The starting design was a 118-residue nanobody directed against holo-[acyl-carrier-protein] synthase from unclassified Candidatus Arthromitus. All structures and binding effects described here, however plausible, were computed rather than measured.

Target sequence: MIIGIGCDILEICRVESLLEYKGFLNKYFTDNEIYMFNTQKNKKKYVNKIASNLCVKEAFFKSISSSHKLKNFKFKDVEVLRYEDGRPYLNLLNGLKQLNNNVSITISNERDYVVSFIILEN

Starting nanobody: EVQLQESGGGLVQAGGSLRLSCAASGSTDRIVLMGWYRQAPGKQREVVAVIASNGNANYVDSVKGRFTISRDNAKNTVYLQMNSLKPEDTAVYYCNVLLLRRGLVAEWGKGTLVTVSS

Predicted complex (target, then binder):
Amino acid sequence: MIIGIGCDILEICRVESLLEYKGFLNKYFTDNEIYMFNTQKNKKKYVNKIASNLCVKEAFFKSISSSHKLKNFKFKDVEVLRYEDGRPYLNLLNGLKQLNNNVSITISNERDYVVSFIILEN
Amino acid sequence: EVQLQESGGGLVQAGGSLRLSCAASGSTDRIVLMGWYRQAPGKQREVVAVIASNGNANYVDSVKGRFTISRDNAKNTVYLQMNSLKPEDTAVYYCNVLLLRRGLVAEWGKGTLVTVSS
């Protein structure tokens, strides 16, 4: 049964602006995510990966927004990682852990935008 | 499989309006996202708007306030109402759907041309 749906469109250049603020990465991303960003081949891929992860986190919180019980969680409670083959997955932390294994995600990277979509099932 | 039929494209003067439609047929169970993308000549395809099965819509900044995406779940049809059209909106517009099977599977339409003249 589908219990939540979220989608988001994020303009990639917005991330370039956000990176100018001290503490942006540490506020929104886990150490594992930041490590992954720092392994990207060039600045374009670095920015794109950050935008992709941020877009997924926004879509995820939209997918749970119908449950007022879950609205106190932080972006760092949602860790967006990649398998070796490049497929994305979520590692939900802290009070969100019970939703692990129930999330389907897709990310589409456009030239100027990221599109993400999240399905929660039980 | 799923078949997508787009319609509503054409030639329109700047400031005018068009409404695009895309009907999905075939194995349409579990369509969870519908959307519109566009590709201008010589450019990469870009997202315009998406709408989830619960009605939540998202738009790129360049079309916010001018375009409205909607869906009719009973007809498995997505619409794009395009108002205040600009020459920059000239593109082939593609319908896209995501289906929830054992994962998320995307299907694309063949596209419909929108030309906005000045």
């Amino acid at each position: 049964m589908i219990i939540g749906i979220g989608c988001d469109i994020l303009e990639i250049c917005r991330v370039e602006s956000l990176l100018e603020y001290k503490g942006f990465l540490n506020k929104y991303f886990t150490d594992n995510e930041i490590y992954m960003f720092n392994t990207q081949k060039n600045k374009k891929k670095y920015v794109n990966k950050i935008a992709s992860n941020l877009c997924v986190k926004e879509a995820f919180f939209k997918s749970i927004s119908s449950s007022h019980k879950l609205k106190n969680f932080k972006f760092k409670d949602v860790e967006v990682l990649r398998y070796e083959d490049g497929r994305p997955y979520l590692n939900l932390l802290n009070g969100l852990k019970q939703l692990n294994n129930n999330v389907s995600i897709t990310i589409s990277n456009e030239r100027d935008y990221v599109v993400s979509f999240i399905i929660l099932e039980n | 499989e799923v078949q997508l039929q787009e319609s509503g494209g054409g030639l329109v003067q700047a400031g005018g309006s068009l409404r695009l439609s895309c009907a999905a047929s075939g194995s349409t169970d579990r369509i969870v996202l519908m959307g519109w993308y566009r590709q201008a000549p010589g450019k990469q395809r870009e997202v315009v708007a998406v709408i989830a099965s619960n009605g939540n819509a998202n738009y790129v900044d360049s079309v916010k306030g001018r375009f409205t995406i909607s869906r009719d779940n009973a007809k498995n049809t997505v619409y794009l109402q395009m108002n205040s059209l600009k020459p920059e909106d000239t593109a082939v517009y593609y319908c896209n759907v995501l289906l929830l099977r054992r994962g998320l599977v995307a299907e694309w339409g063949k596209g419909t041309l929108v030309t906005v003249s000045s």

Residues were numbered sequentially along each chain, without an antibody numbering scheme. The nanobody lay across a largely hydrophobic surface formed by the target's strands. Its Val32 and Leu33 (CDR1) and Leu98 and Leu104 (CDR3) converged on target Phe117, while framework Val47 covered target Ile9, Tyr113 and Val115. Polar links ran from nanobody Arg30 to target Glu121, and from nanobody Asn58 to target Cys7 and Lys62. This design served as the first lead, and each mutation was made in the nanobody that led at the time.

D29S replaced a CDR1 aspartate that had no stable contact with the target. The mutant was predicted to bind far worse and could not be placed reliably. The contacts did not explain this, although Asp29 may have helped shape the loop.

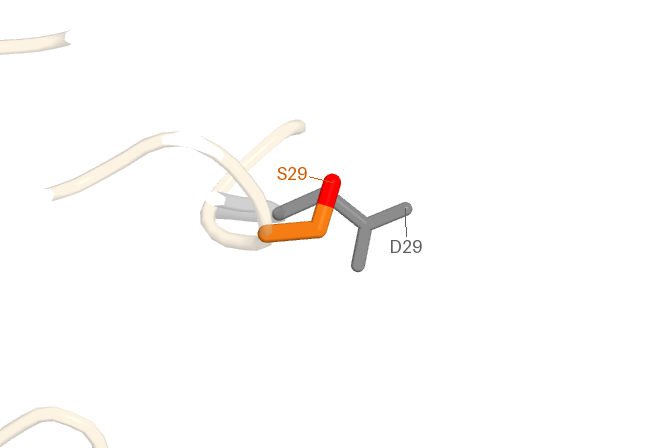
D29S superposed on the lead's pose, with no target residue near enough to draw; close-ups show the old side chain in gray, the new in orange and target residues in blue. In every panel, a dashed line is a polar contact in that particular model; the text counts only contacts that most of the models share.

R30Y exchanged the CDR1 arginine that formed a salt bridge with target Glu121. It was predicted to weaken binding greatly, and no dependable binding mode emerged. Tyrosine is uncharged, so losing the ion pair was a likely cause.

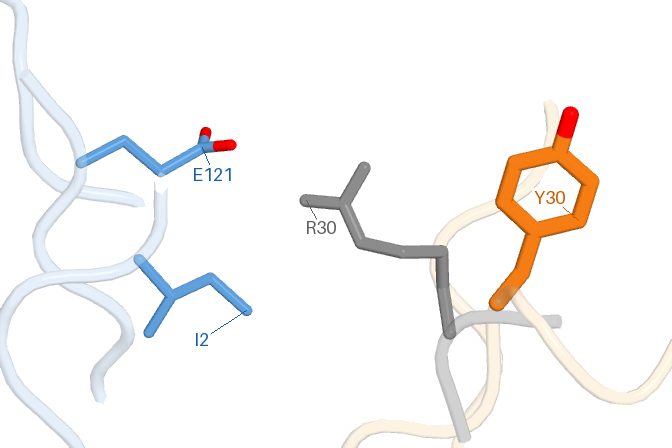
R30Y superposed on the lead's pose, with target Ile2 and Glu121.

L104H altered the CDR3 leucine that rested on target Ser104, Ile105, Thr106 and Phe117. This mutant came out far behind in the prediction, with its position uncertain. A polar imidazole was probably ill suited to burial beside the target's phenylalanine.

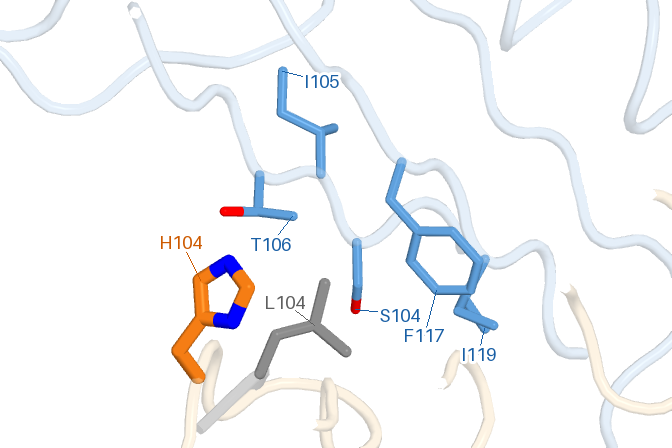
L104H superposed on the lead's pose, with target residues 104–106, Phe117 and Ile119.

V32Y enlarged the CDR1 valine that sat against target Phe117 and Ile119. Predicted binding was worse, and the complex was not resolved with confidence. The space that held a valine may have been too small for a phenol ring.

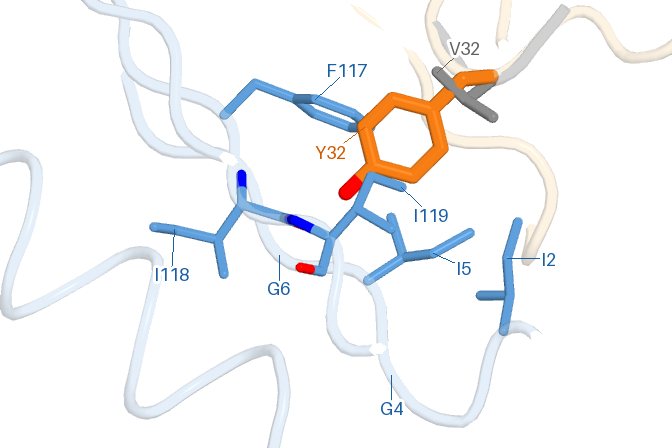
V32Y superposed on the lead's pose, with target residues including Ile2, Phe117 and Ile119.

L104Y put tyrosine in place of the leucine covering target residues 104–106 and Phe117. The mutant scored below the current lead and had no well-defined placement. Like histidine, tyrosine brought a polar group that may have lacked a partner there.

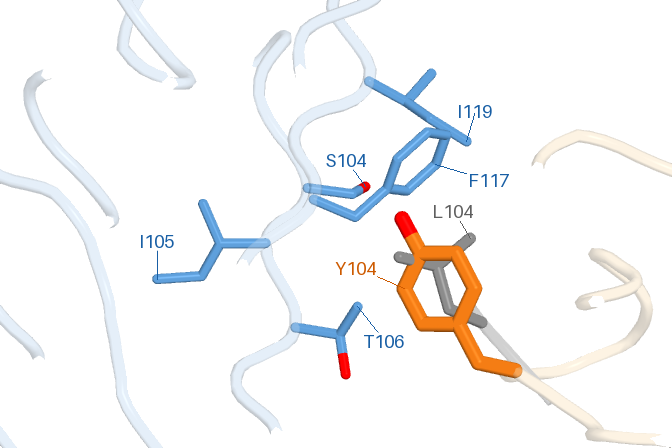
L104Y with target residues 104–106, Phe117 and Ile119.

L104F substituted phenylalanine for the same leucine, on the same four target residues. It was predicted to strengthen binding and became the current lead. Phe104 kept those contacts and also reached target Ile119, and an unfavorable approach of nanobody Lys43 to target Arg111 disappeared. The larger nonpolar ring probably filled the patch more completely, and the contrast with tyrosine pointed to the hydroxyl as that residue's liability.

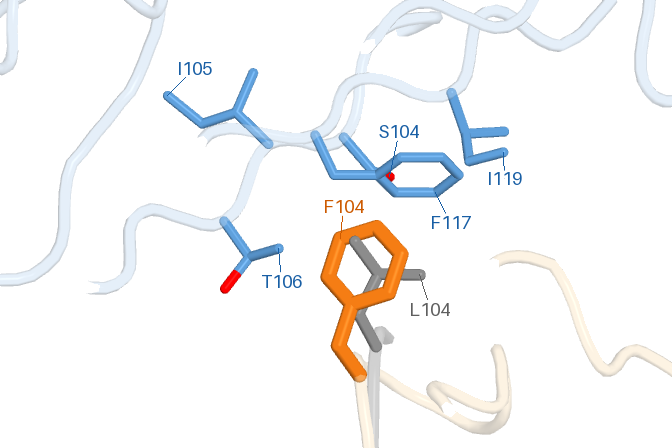
L104F with target residues 104–106, Phe117 and Ile119.

V32I added one carbon to the valine in contact with target Phe117 and Ile119. The mutant was predicted to bind much worse than the current lead. Ile32 touched the same two residues, but the salt bridge between nanobody Arg30 and target Glu121 was lost. Together with V32Y, this suggested a tight site where extra bulk displaced CDR1.

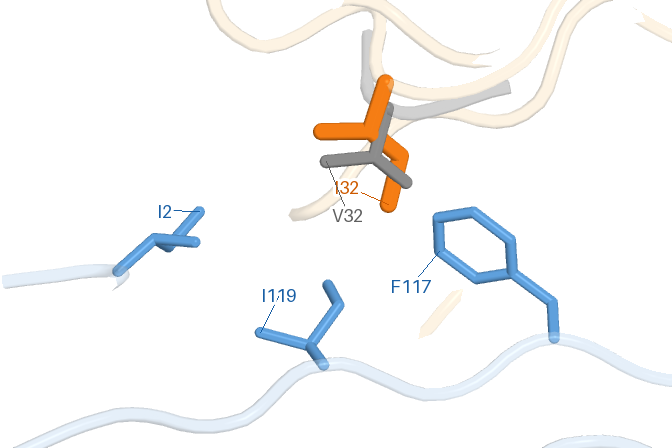
V32I with target Ile2, Phe117 and Ile119.

R30L placed leucine where arginine had paired with target Glu121. It scored far below the current lead and yielded no trustworthy complex. Neither an aromatic nor an aliphatic residue had compensated for the arginine, consistent with a need for its charge or reach.

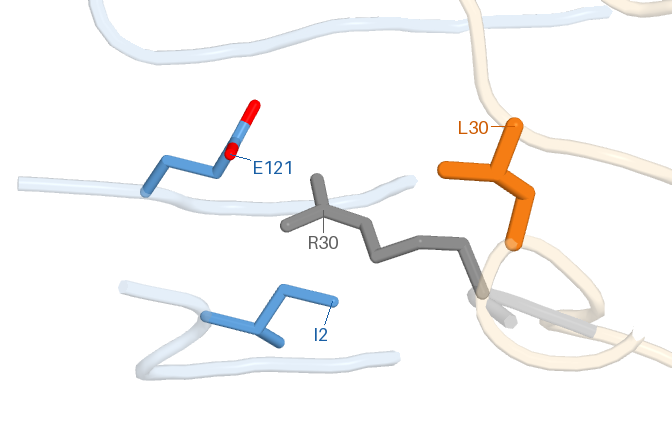
R30L superposed on the lead's pose, with target Ile2 and Glu121.

N58I changed the CDR2 asparagine that lay against target Cys7 and Ile9 and hydrogen-bonded to the Cys7 backbone and to Lys62. A large loss of binding was predicted, and the mutant's orientation was uncertain. Isoleucine could not supply those side-chain hydrogen bonds, and its β-branched shape may have fitted too poorly to compensate.

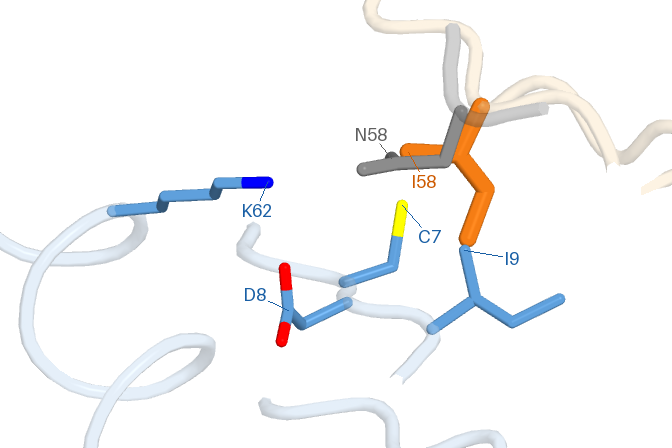
N58I with target Cys7, Asp8, Ile9 and Lys62.

A52S added a hydroxyl to a CDR2 alanine that only grazed target Ile5 and Phe117. The prediction put it far behind the current lead, without a reliable placement. Such light contacts explained little, though a polar group may have been unwelcome between nonpolar neighbors.

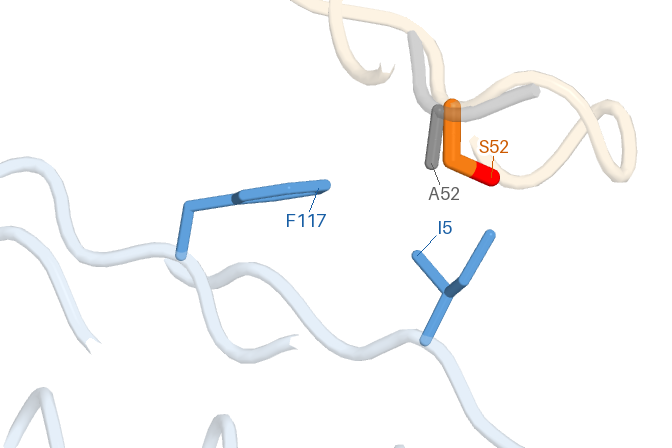
A52S superposed on the lead's pose, with target Ile5 and Phe117.

F104A removed the ring that spanned target residues 104–106, Phe117 and Ile119. The mutant was predicted to bind far worse, and no convincing arrangement was found. A methyl group presumably left most of this patch uncovered.

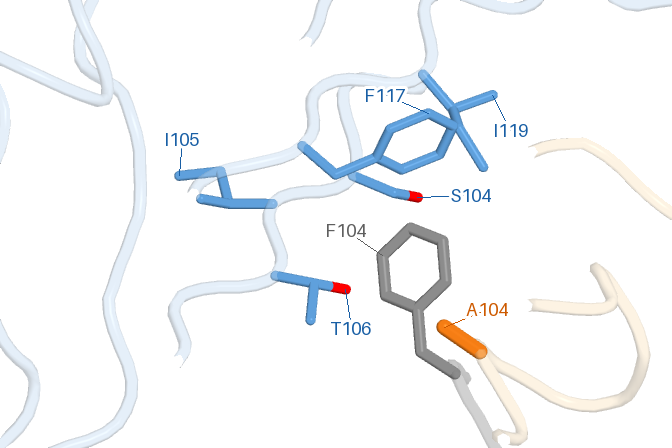
F104A with target residues 104–106, Phe117 and Ile119.

F104M traded the ring on those five target residues for a flexible thioether chain. It came out behind in the prediction. Met104 reached all five, but nanobody Lys43 again approached the like-charged target Arg111. The flat, rigid ring probably fitted the same neighbors more snugly.

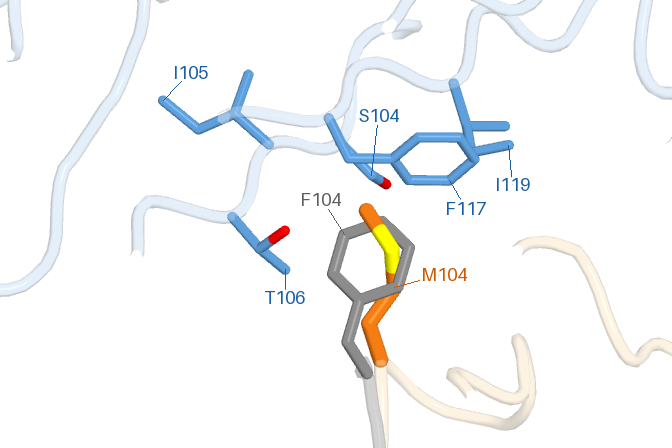
F104M with target residues 104–106, Phe117 and Ile119.

S53L replaced a CDR2 serine that made only glancing contact with target Ile5. The mutant was predicted to bind better and took over as the current lead, retaining Phe104. Leu53 packed against Ile5, while nanobody Asn58 lost its contact with target Cys7. Covering the isoleucine with a nonpolar side chain likely outweighed that loss.

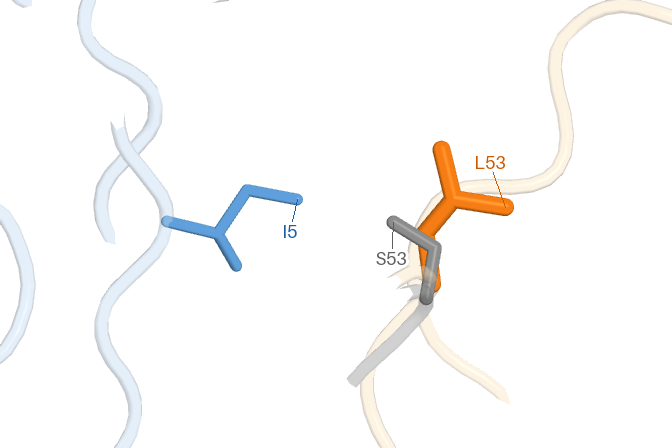
S53L with target Ile5.

N58M changed the asparagine that, in this lead, touched target Ile9 and hydrogen-bonded to Lys62. It scored above the current lead and was carried forward with Leu53 and Phe104. Met58 gave up the hydrogen bond but lay along target Cys7, Asp8 and Ile9, so a polar residue was not essential here. Its unbranched chain may have followed the strand better than isoleucine could, although N58I had been tested before Leu53 was present.

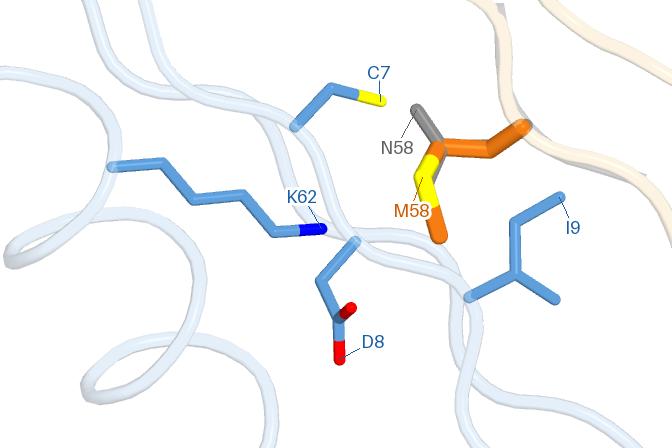
N58M with target Cys7, Asp8, Ile9 and Lys62.

F104Y added a hydroxyl to the ring lying on target residues 104–106, Phe117 and Ile119. It was predicted to weaken binding sharply and left the complex poorly defined. As with L104Y, the hydroxyl probably either crowded the site or was buried without a partner.

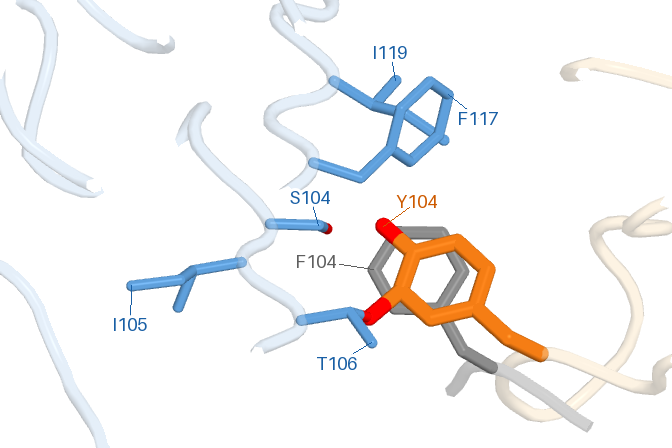
F104Y with target residues 104–106, Phe117 and Ile119.

A52G deleted the methyl group that brushed target Ile5 and Phe117. This mutant fell far behind in the prediction and could not be positioned with confidence. Glycine may have loosened CDR2 or left a cavity; with A52S, the result suggested that alanine mattered more than its sparse contacts implied.

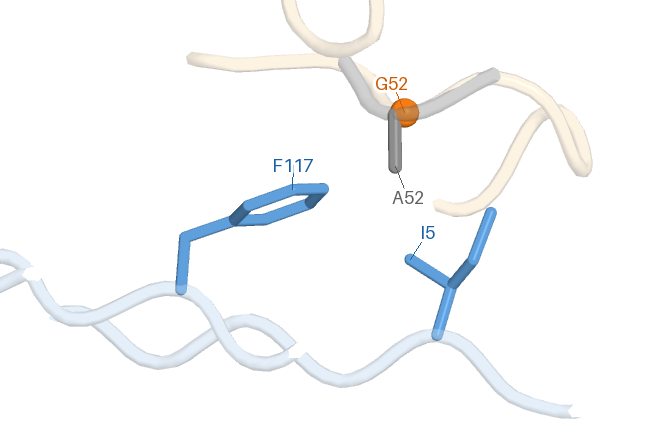
A52G superposed on the lead's pose, with target Ile5 and Phe117.

The best design overall was S53L/N58M/L104F, which was predicted to bind far better than the starting nanobody, with moderate confidence in the modelled interface. In this complex, framework Arg45 and Glu46 also formed salt bridges with target Glu110 and Arg111, respectively, although neither had been mutated.

Final nanobody: EVQLQESGGGLVQAGGSLRLSCAASGSTDRIVLMGWYRQAPGKQREVVAVIALNGNAMYVDSVKGRFTISRDNAKNTVYLQMNSLKPEDTAVYYCNVLLLRRGFVAEWGKGTLVTVSS

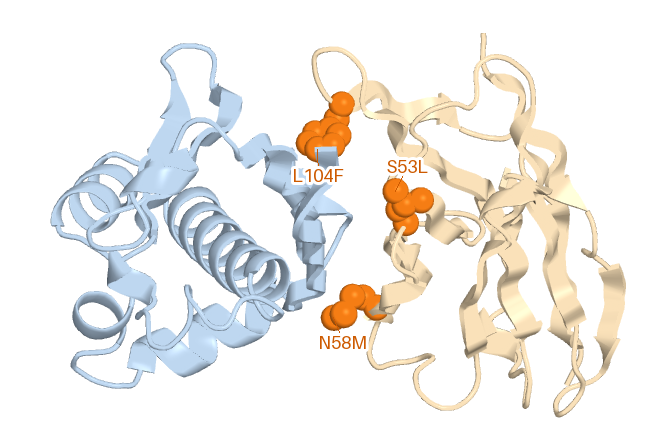
The final complex, with the target in pale blue, the nanobody in pale orange and the side chains that differ from the start as orange spheres.

Overall, the predictions favored close nonpolar coverage of the target's strands, with complementary charges at the edges. On the nanobody, this meant phenylalanine at position 104 over target Phe117, Ile119 and residues 104–106, leucine at 53 on target Ile5, and methionine at 58 along target residues 7–9. They also favored keeping Arg30 opposite target Glu121, the small Val32 and Ala52, and Asp29 despite its lack of contacts. The changes they disfavored were polar rings, alanine or methionine in place of Phe104, added bulk at 32, uncharged residues at 30, isoleucine at 58, and serine or glycine at 52.